The binder covers a mostly helical surface of a GntR family transcriptional regulator from Corynebacterium, where exposed hydrophobic side chains are bordered by charged and polar ones. It is a 67-residue minibinder that makes contact mainly through helices 2 and 4. All structures and changes in binding here come from computation, not measurement.

Target: MSALDTFERPTLKGSAEALIRKALLDGSMRPGEIYSANALSSSLKISNSPVREAMMSLADRGLLEPVRNRGFRVVEMSPKDRQEVYDLRRLIEVEAVQRVAMAGVSEAVGDRLQQLAQRTVDILEQVSEGDIFDYLEADHDFHMYLISQVGNARWTRLVGQLRDQSRINGAYIHLREKGLLMQSAREHLELVDAIIGRDGQRAADVMVRHLEYARP

Starting binder: ELTAEERFRQKYKNSPEVLSQFNAAKDSFRAAFPGVDDSDLDDPNGPLYDDFLAFLDFVERFYRRFR

Here is the predicted structure of the unmutated complex.
């Protein structure tokens, strides 16, 4: 009897969450507009429940605001909001990388960090028409794996939320036009080197420089 | 003969936004059945094939709604 004979049927909640998150980050879902879970599920010809659950999860992450009896409003980040998110990101992400470096990582973790960091460089070297959001997701995967090595699930979840909030409404599209992405990708490799070398101060210094691209 | 995913990718080979949406959503779709490879999802005789086709349709409808 194969593992397939005992699986549970999937829901589309996770896929809906991933697609809606992408649309919020790239701006396809307009800032300040209200979207009904009922209307959206009807237009997508799927049941309401997975869409509503996805939208609730994204609201818990600060990307949507529930509006009583109307649905969910796309969050608009003011300059003050973006500064507040940046201040918190700098505080907790710099501390996290410093702690991970000082504690050291196993060979397997170091190899995975190197692999994820190299992937961000490789995506950009595939040059011609790579979607900037593919790069931003690879960047996100690298940083979230690194942060998770602190061993504090609440810390990891908070960083994830702040990172998504910093990206909402297409906030980072300009980085491609300025040619800054390759420098940022190479900084991932510098971070891994510092972590493998157990150099906490160097990891912190690289991370401070690395976050300057996110300064509003 | 092309698999369902290969037909989808061929249909949208000149539509990088659709392929990006597909990639983003597929990781989450696969997370619902740990231990299942892509060949098992895309097996016309497999128990997950109708679910996989529904997933492809959903990605396509999402793109049309938000393009």
């Amino acid at each position: 009897m194969s593992a397939l004979d005992t699986f549970e049927r999937p829901t589309l909640k996770g896929s809906a969450e991933a697609l809606i998150r992408k649309a919020l980050l790239d701006g396809s879902m307009r800032p300040g507009e209200i979207y009904s879970a009922n209307a959206l599920s009807s237009s997508l010809k799927i049941s309401n429940s997975p869409v509503r659950e996805a939208m609730m999860s994204l609201a818990d992450r600060g990307l949507l605001e529930p509006v009583r009896n109307r649905g969910f409003r796309v969050v608009e980040m003011s300059p003050k909001d973006r500064q507040e998110v940046y201040d918190l990101r700098r505080l907790i992400e710099v501390e996290a990388v410093q702690r991970v470096a000082m504690a050291g990582v196993s060979e397997a973790v170091g190899d995975r960090l190197q692999q994820l960091a190299q992937r961000t460089v490789d995506i950009l070297e595939q040059v011609s028409e790579g979607d900037i959001f593919d790069y931003l997701e690879a960047d996100h995967d690298f940083h979230m794996y690194l942060i998770s090595q602190v061993g504090n699930a609440r810390w990891t979840r908070l960083v994830g939320q702040l990172r998504d909030q910093s990206r909402i409404n297409g906030a980072y599209i300009h980085l491609r036009e300025k040619g800054l992405l390759m420098q940022s990708a190479r900084e991932h490799l510098e971070l891994v080197d510092a972590i493998i070398g157990r150099d906490g101060q160097r990891a912190a210094d690289v991370m401070v420089r690395h976050l300057e691209y996110a300064r509003p | 003969e092309l698999t369902a995913e290969e037909r989808f990718r061929q249909k949208y080979k000149n539509s990088p936004e659709v392929l990006s949406q597909f990639n983003a959503a597929k990781d989450s779709f696969r997370a619902a059945f740990p231990g299942v490879d892509d060949s098992d999802l895309d097996d016309p005789n497999g128990p997950l094939y109708d679910d996989f086709l529904a997933f492809l349709d959903f990605v396509e409808r999402f793109y049309r709604r938000f393009r």

Each step modifies the reference, the best design so far. Substitutions always refer to the binder.

## Step 1: E17K+D37T

Neither E17, on helix 2, nor the loop residue D37 touches the target steadily. Bottom line on E17K+D37T: improved predicted binding, and a new reference. K17 hydrogen bonds to target S28, while T37 stays free. Elsewhere, binder S20 gains a hydrogen bond to target K22, and binder S28 one to the target's G14 backbone. The added polar contacts may explain the gain.

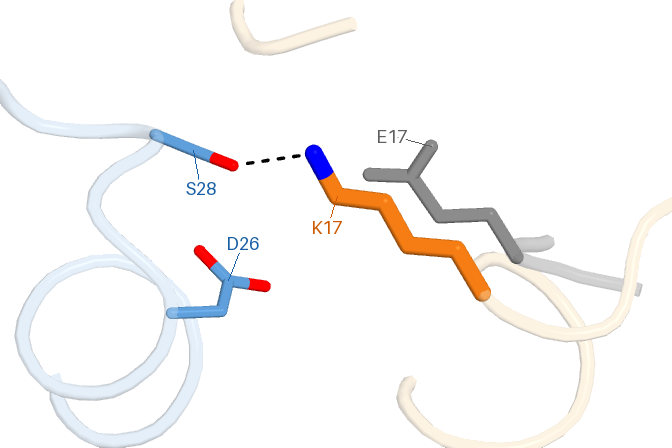
E17K beside target D26 and S28, with the old side chain gray, the new one orange and target residues blue. Here and below, any dashes link polar atoms that lie close in one sampled model; a bond that most other predictions lack is treated as absent in the text.

## Step 2: V59Y+F66Q

V59, on helix 4, grazes target L19, and the loop residue F66 rests on target S28, M29, Y35 and L40. The predicted effect of V59Y+F66Q on binding is strongly negative. No reliable pose emerges. Glutamine may be a poor cover for that hydrophobic patch, or tyrosine too bulky at 59.

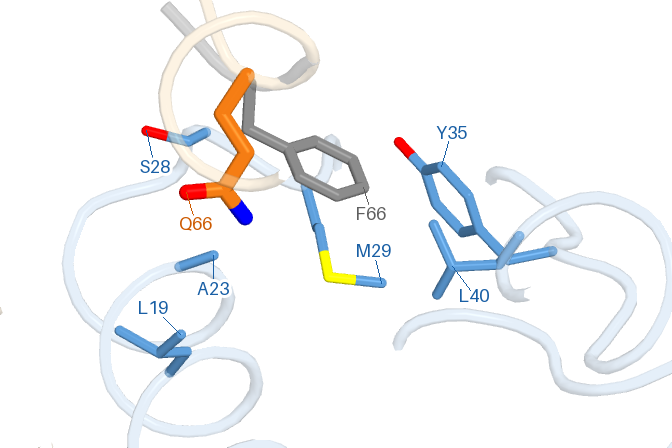
F66Q laid onto the earlier pose, near target M29, Y35 and L40.

## Step 3: P16Q+R61V

P16, on helix 2, has no steady contact; R61, on helix 4, lies against target L44 and the like-charged K45. When P16Q+R61V is introduced, the complex is predicted to be much weaker. The binder cannot be placed with confidence, so contacts offer no explanation.

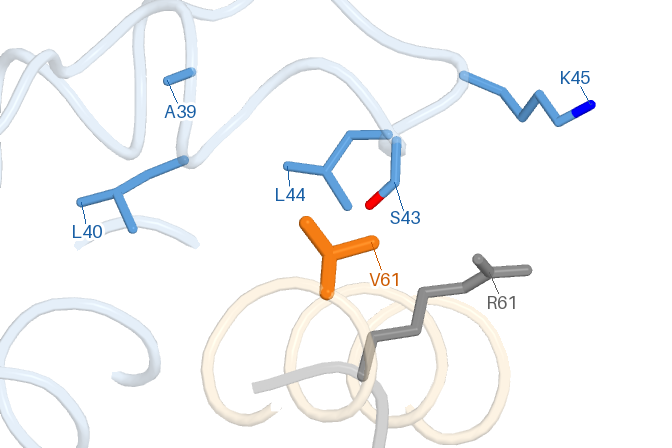
R61V near target S43, L44 and K45.

## Step 4: F33H+V36A

These loop residues cover the target's N-terminal stretch, F33 on F7 and P10, V36 on L4. With F33H+V36A in place, the modelled target is engaged far worse than by the reference. H33 touches target T11 instead, A36 loses contact, and binder P47 and D51 release target R9. Reduced hydrophobic cover probably loosens this edge.

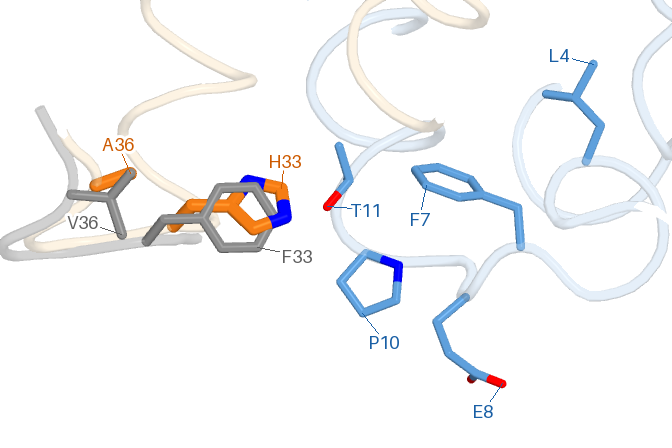
F33H+V36A with target L4, F7, P10 and T11.

## Step 5: F58M+V59L

On helix 4, F58 spans target L12, S15, A16, L19, L44 and I46, while V59 brushes L19. Predicted binding under F58M+V59L is severely impaired. L59 now packs against L19, but M58 keeps only L12, S15 and I46. Methionine may fill the hollow poorly, or the larger residue at 59 may disturb the helix's seating.

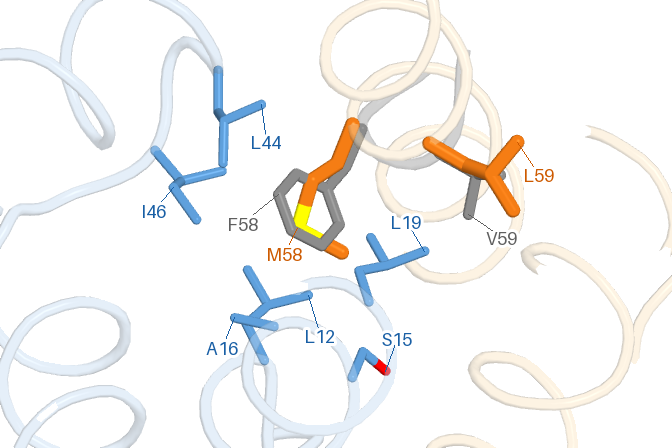
F58M+V59L with target L12, S15, L19, L44 and I46.

## Step 6: F33H+R61N

F33 sits on target F7 and P10, and R61 beside target L44 and K45. Bottom line on F33H+R61N: poorer predicted binding. N61 hydrogen bonds to the L44 backbone, but H33 again moves to target T11, and binder P47 loses its hydrogen bond to target R9. The repeat of step 4's pattern casts suspicion on histidine.

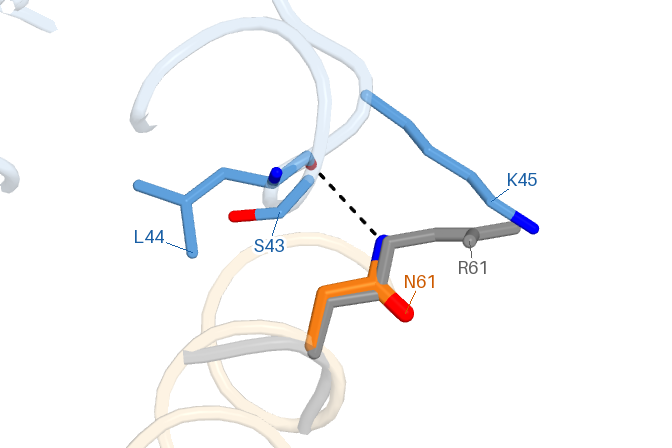
R61N with target S43, L44 and K45.

## Step 7: S20K+S28F

On helix 2, S20 hydrogen bonds to target K22 and D134, and binder S28 nestles against target G14, bonding to its backbone. The computed effect of S20K+S28F on binding is strongly negative. No dependable pose results. Phenylalanine may not fit so close to the target helix, and lysine could be repelled by K22.

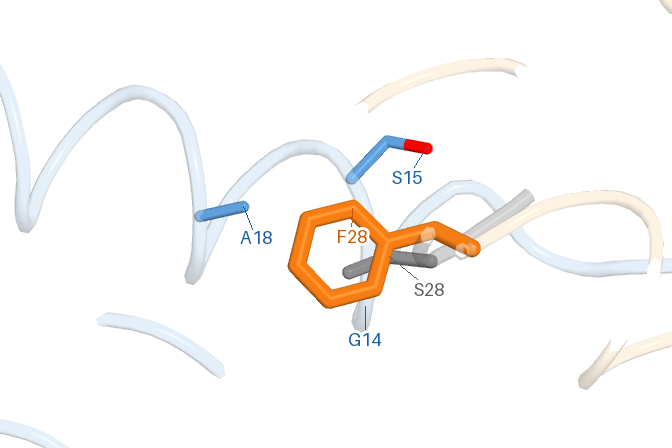
S28F laid onto the earlier pose, near target G14, S15 and A18.

## Step 8: F58L+R61N

F58 occupies the hollow between target L12, L19, L44 and I46; R61 sits close to target K45. When F58L+R61N is introduced, the predicted complex is tighter, and this becomes the reference. L58 reaches L12, S15, L19 and L44, retaining the L19 and L44 contacts that methionine lost. N61 again bonds to the L44 backbone. Removing a repulsion while preserving hydrophobic packing plausibly helps, though neither substitution is tested alone.

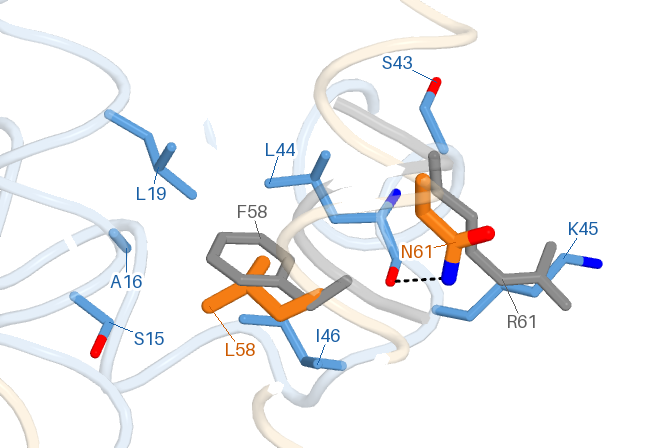
F58L+R61N with target L19, L44, K45 and I46.

## Step 9: D27K+S28G

On helix 2, D27 has no steady partner, and binder S28 lies against target G14. With D27K+S28G in place, the target is predicted to be engaged better than by the reference, so both carry forward. K27 forms salt bridges with target E137 and D141, while G28 only skims target G14, S15 and A18. Binder P16 and S20 also reach target G130 and D131. Charge complementarity is a likely contributor, and glycine may allow a closer approach.

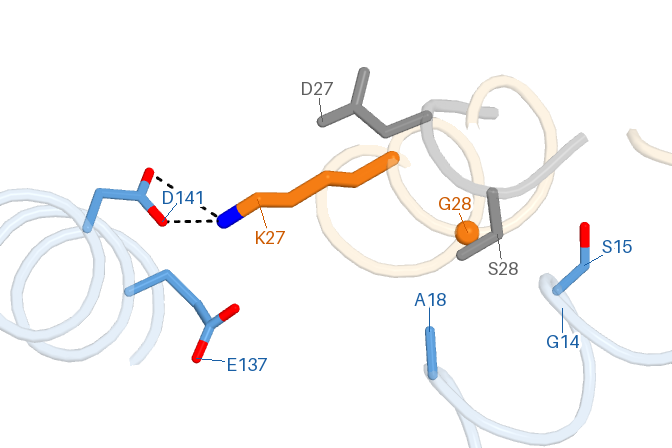
D27K+S28G with target G14, S15, A18, E137 and D141.

## Step 10: A25L+F55N

A25, on helix 2, packs against target S15 and L19, with a backbone hydrogen bond to S15. F55, on helix 4, also touches S15. Binding under A25L+F55N is predicted to be badly impaired. L25 keeps the packing but not the hydrogen bond, N55 bonds to S15, and binder Q21 leaves L19. Leucine may wedge the helices apart, or position 55 may need a nonpolar side chain.

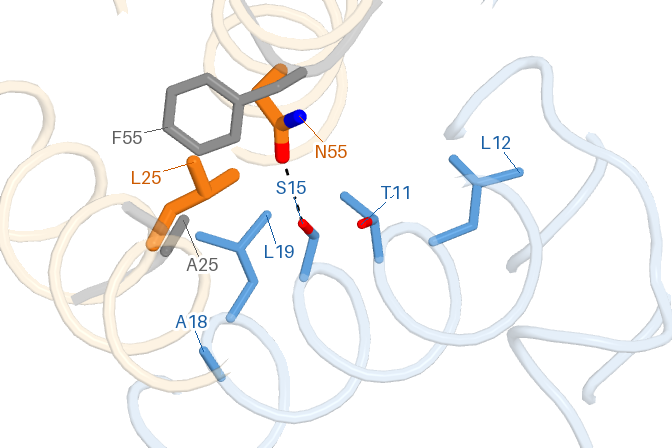
A25L+F55N with target L12, S15, A18 and L19.

## Step 11: A25N+L58F

A25 sits against target S15 and L19, and L58 in the neighbouring hydrophobic hollow. Bottom line on A25N+L58F: far poorer predicted binding. The pose is too uncertain to read. Since earlier references accommodate F58, asparagine at the tight position 25 is the likelier cause.

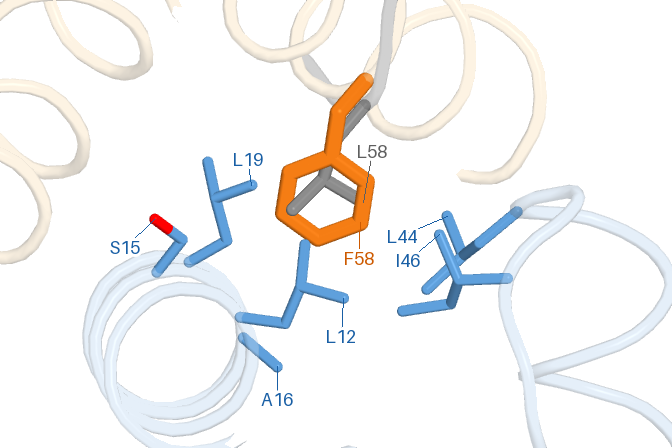
L58F with target L12, L19, L44 and I46.

## Step 12: A25T+G28L

A25 and G28 both face the target helix around S15, G28 only lightly. The effect of A25T+G28L on modelled binding is strongly negative. T25 touches target S15, A18 and L19 without the backbone hydrogen bond, L28 meets target G14, and binder Q21 loses target K22. Added bulk probably holds helix 2 away.

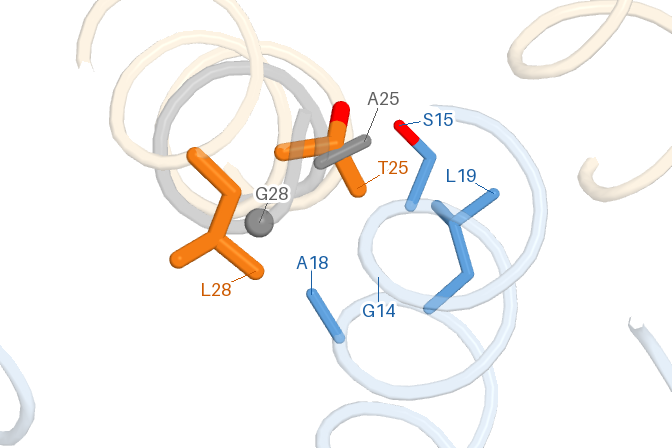
A25T+G28L with target G14, S15, A18 and L19.

## Step 13: G28L+L58E

G28 skims target G14, S15 and A18, while L58 contacts target L12, S15, L19, L44 and I46. When G28L+L58E is introduced, the computed complex is much weaker. The binder shifts: L28 lands on S15, A16 and L19, and E58 leaves the hollow for target T11. The cost of burying a carboxylate, crowding at 28, or both could drive this.

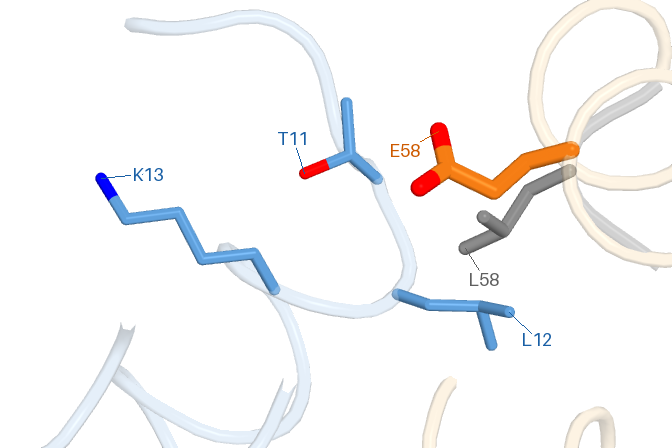
L58E near target T11, L12 and K13, with the old binder laid onto the new pose.

## Step 14: Q21N+F55M

Q21, on helix 2, packs against target L19 and K22, and F55 against target S15. With Q21N+F55M in place, predicted engagement is better than the reference's, and the pair is kept. N21 retains its packing and adds a hydrogen bond to K22; M55 just brushes target L12 and S15. The shorter amide may be better placed for the lysine, though methionine could also contribute.

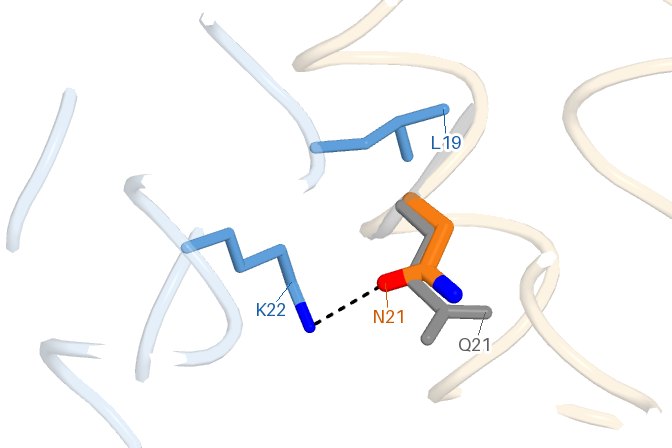
Q21N with target L19 and K22.

## Step 15: F33L+R65K

F33 now rests on target T11, and R65, on helix 4, grazes target Y35, L40 and S43. Predicted binding under F33L+R65K is essentially preserved, and the reference stands. L33 keeps T11 and K65 packs against S43. Both retain the old chemical character, which presumably suffices at these edges.

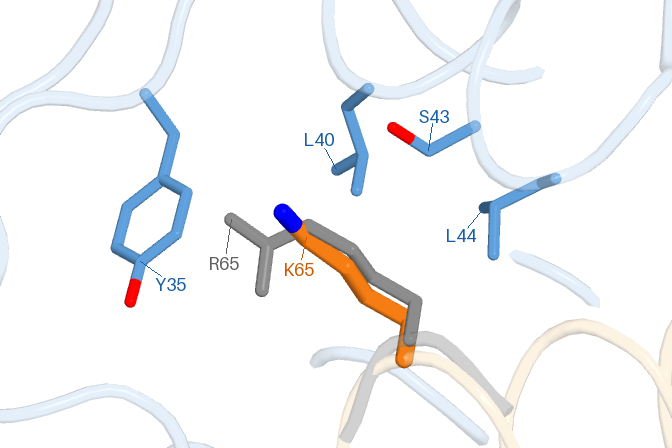
R65K with target Y35, L40, S43 and L44.

## Step 16: M55I+V59R

Both contacts are light: M55 with target L12 and S15, V59 with target L19. Bottom line on M55I+V59R: much poorer predicted binding. R59 presses on L19, I55 remains in faint contact, and the pose shifts, costing binder K17 and S20 their hydrogen bonds to target S28 and K22. Every larger residue tried at 59 accompanies a large loss, suggesting crowding, although each has a partner substitution.

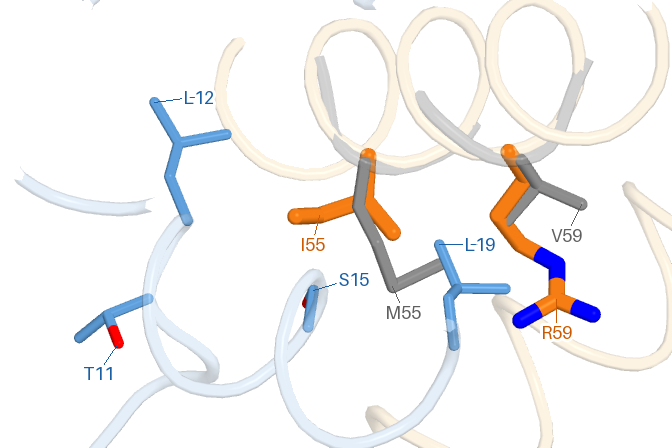
M55I+V59R with target T11, L12, S15 and L19.

## Step 17: A24T+F62M

A24, on helix 2, lightly touches target A18, K22 and F133; F62, on helix 4, covers target L19, I20, A23 and L44. The predicted effect of A24T+F62M on binding is about neutral, leaving the reference unchanged. T24 packs against A18, L19 and K22, and M62 keeps all but A23. Small gains and losses may cancel.

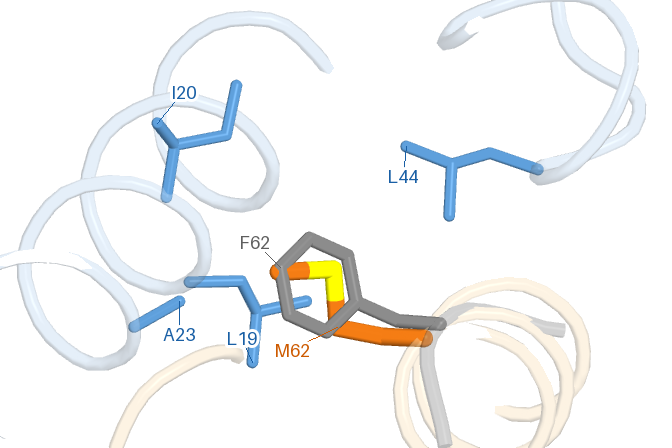
F62M with target L19, I20, A23 and L44.

## What the target wants

The best design comes from step 14 and carries E17K+Q21N+D27K+S28G+D37T+F55M+F58L+R61N. It is predicted to bind far better than the start, with a confidently modelled interface.

Final binder: ELTAEERFRQKYKNSPKVLSNFNAAKKGFRAAFPGVTDSDLDDPNGPLYDDFLAMLDLVENFYRRFR

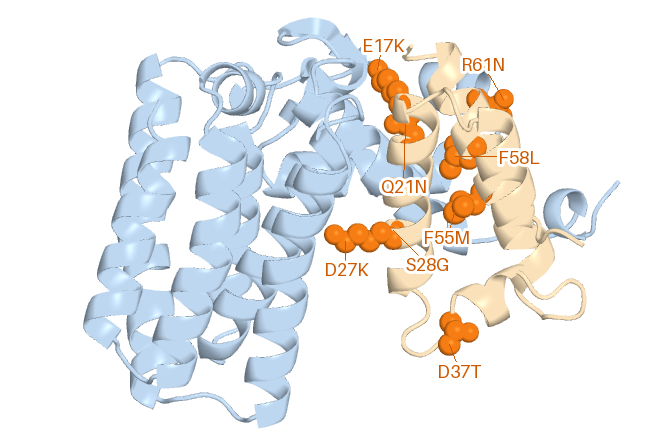
The final complex, with the target pale blue, the binder pale orange and side chains that differ from the start as orange spheres.

The predictions favor a hydrophobic centre: binder L58 and F62 over target L19, L44 and their neighbours, with F66 on target M29, Y35 and L40. Methionine appears acceptable at 62, as does leucine at 33. Where helix 2 crosses target G14 and S15, they favor small residues, alanine at 25 and glycine at 28.

Around the rim, they favor matched polar groups: binder K27 for target E137 and D141, K17 for target S28, S20 and N21 for target K22, and neutral N61 for the target backbone beside K45.

Because substitutions come in pairs, individual contributions remain inferred. The predictions argue against bulk at binder positions 25, 28 and 59, charge at 58, histidine at 33 and a polar replacement for F66.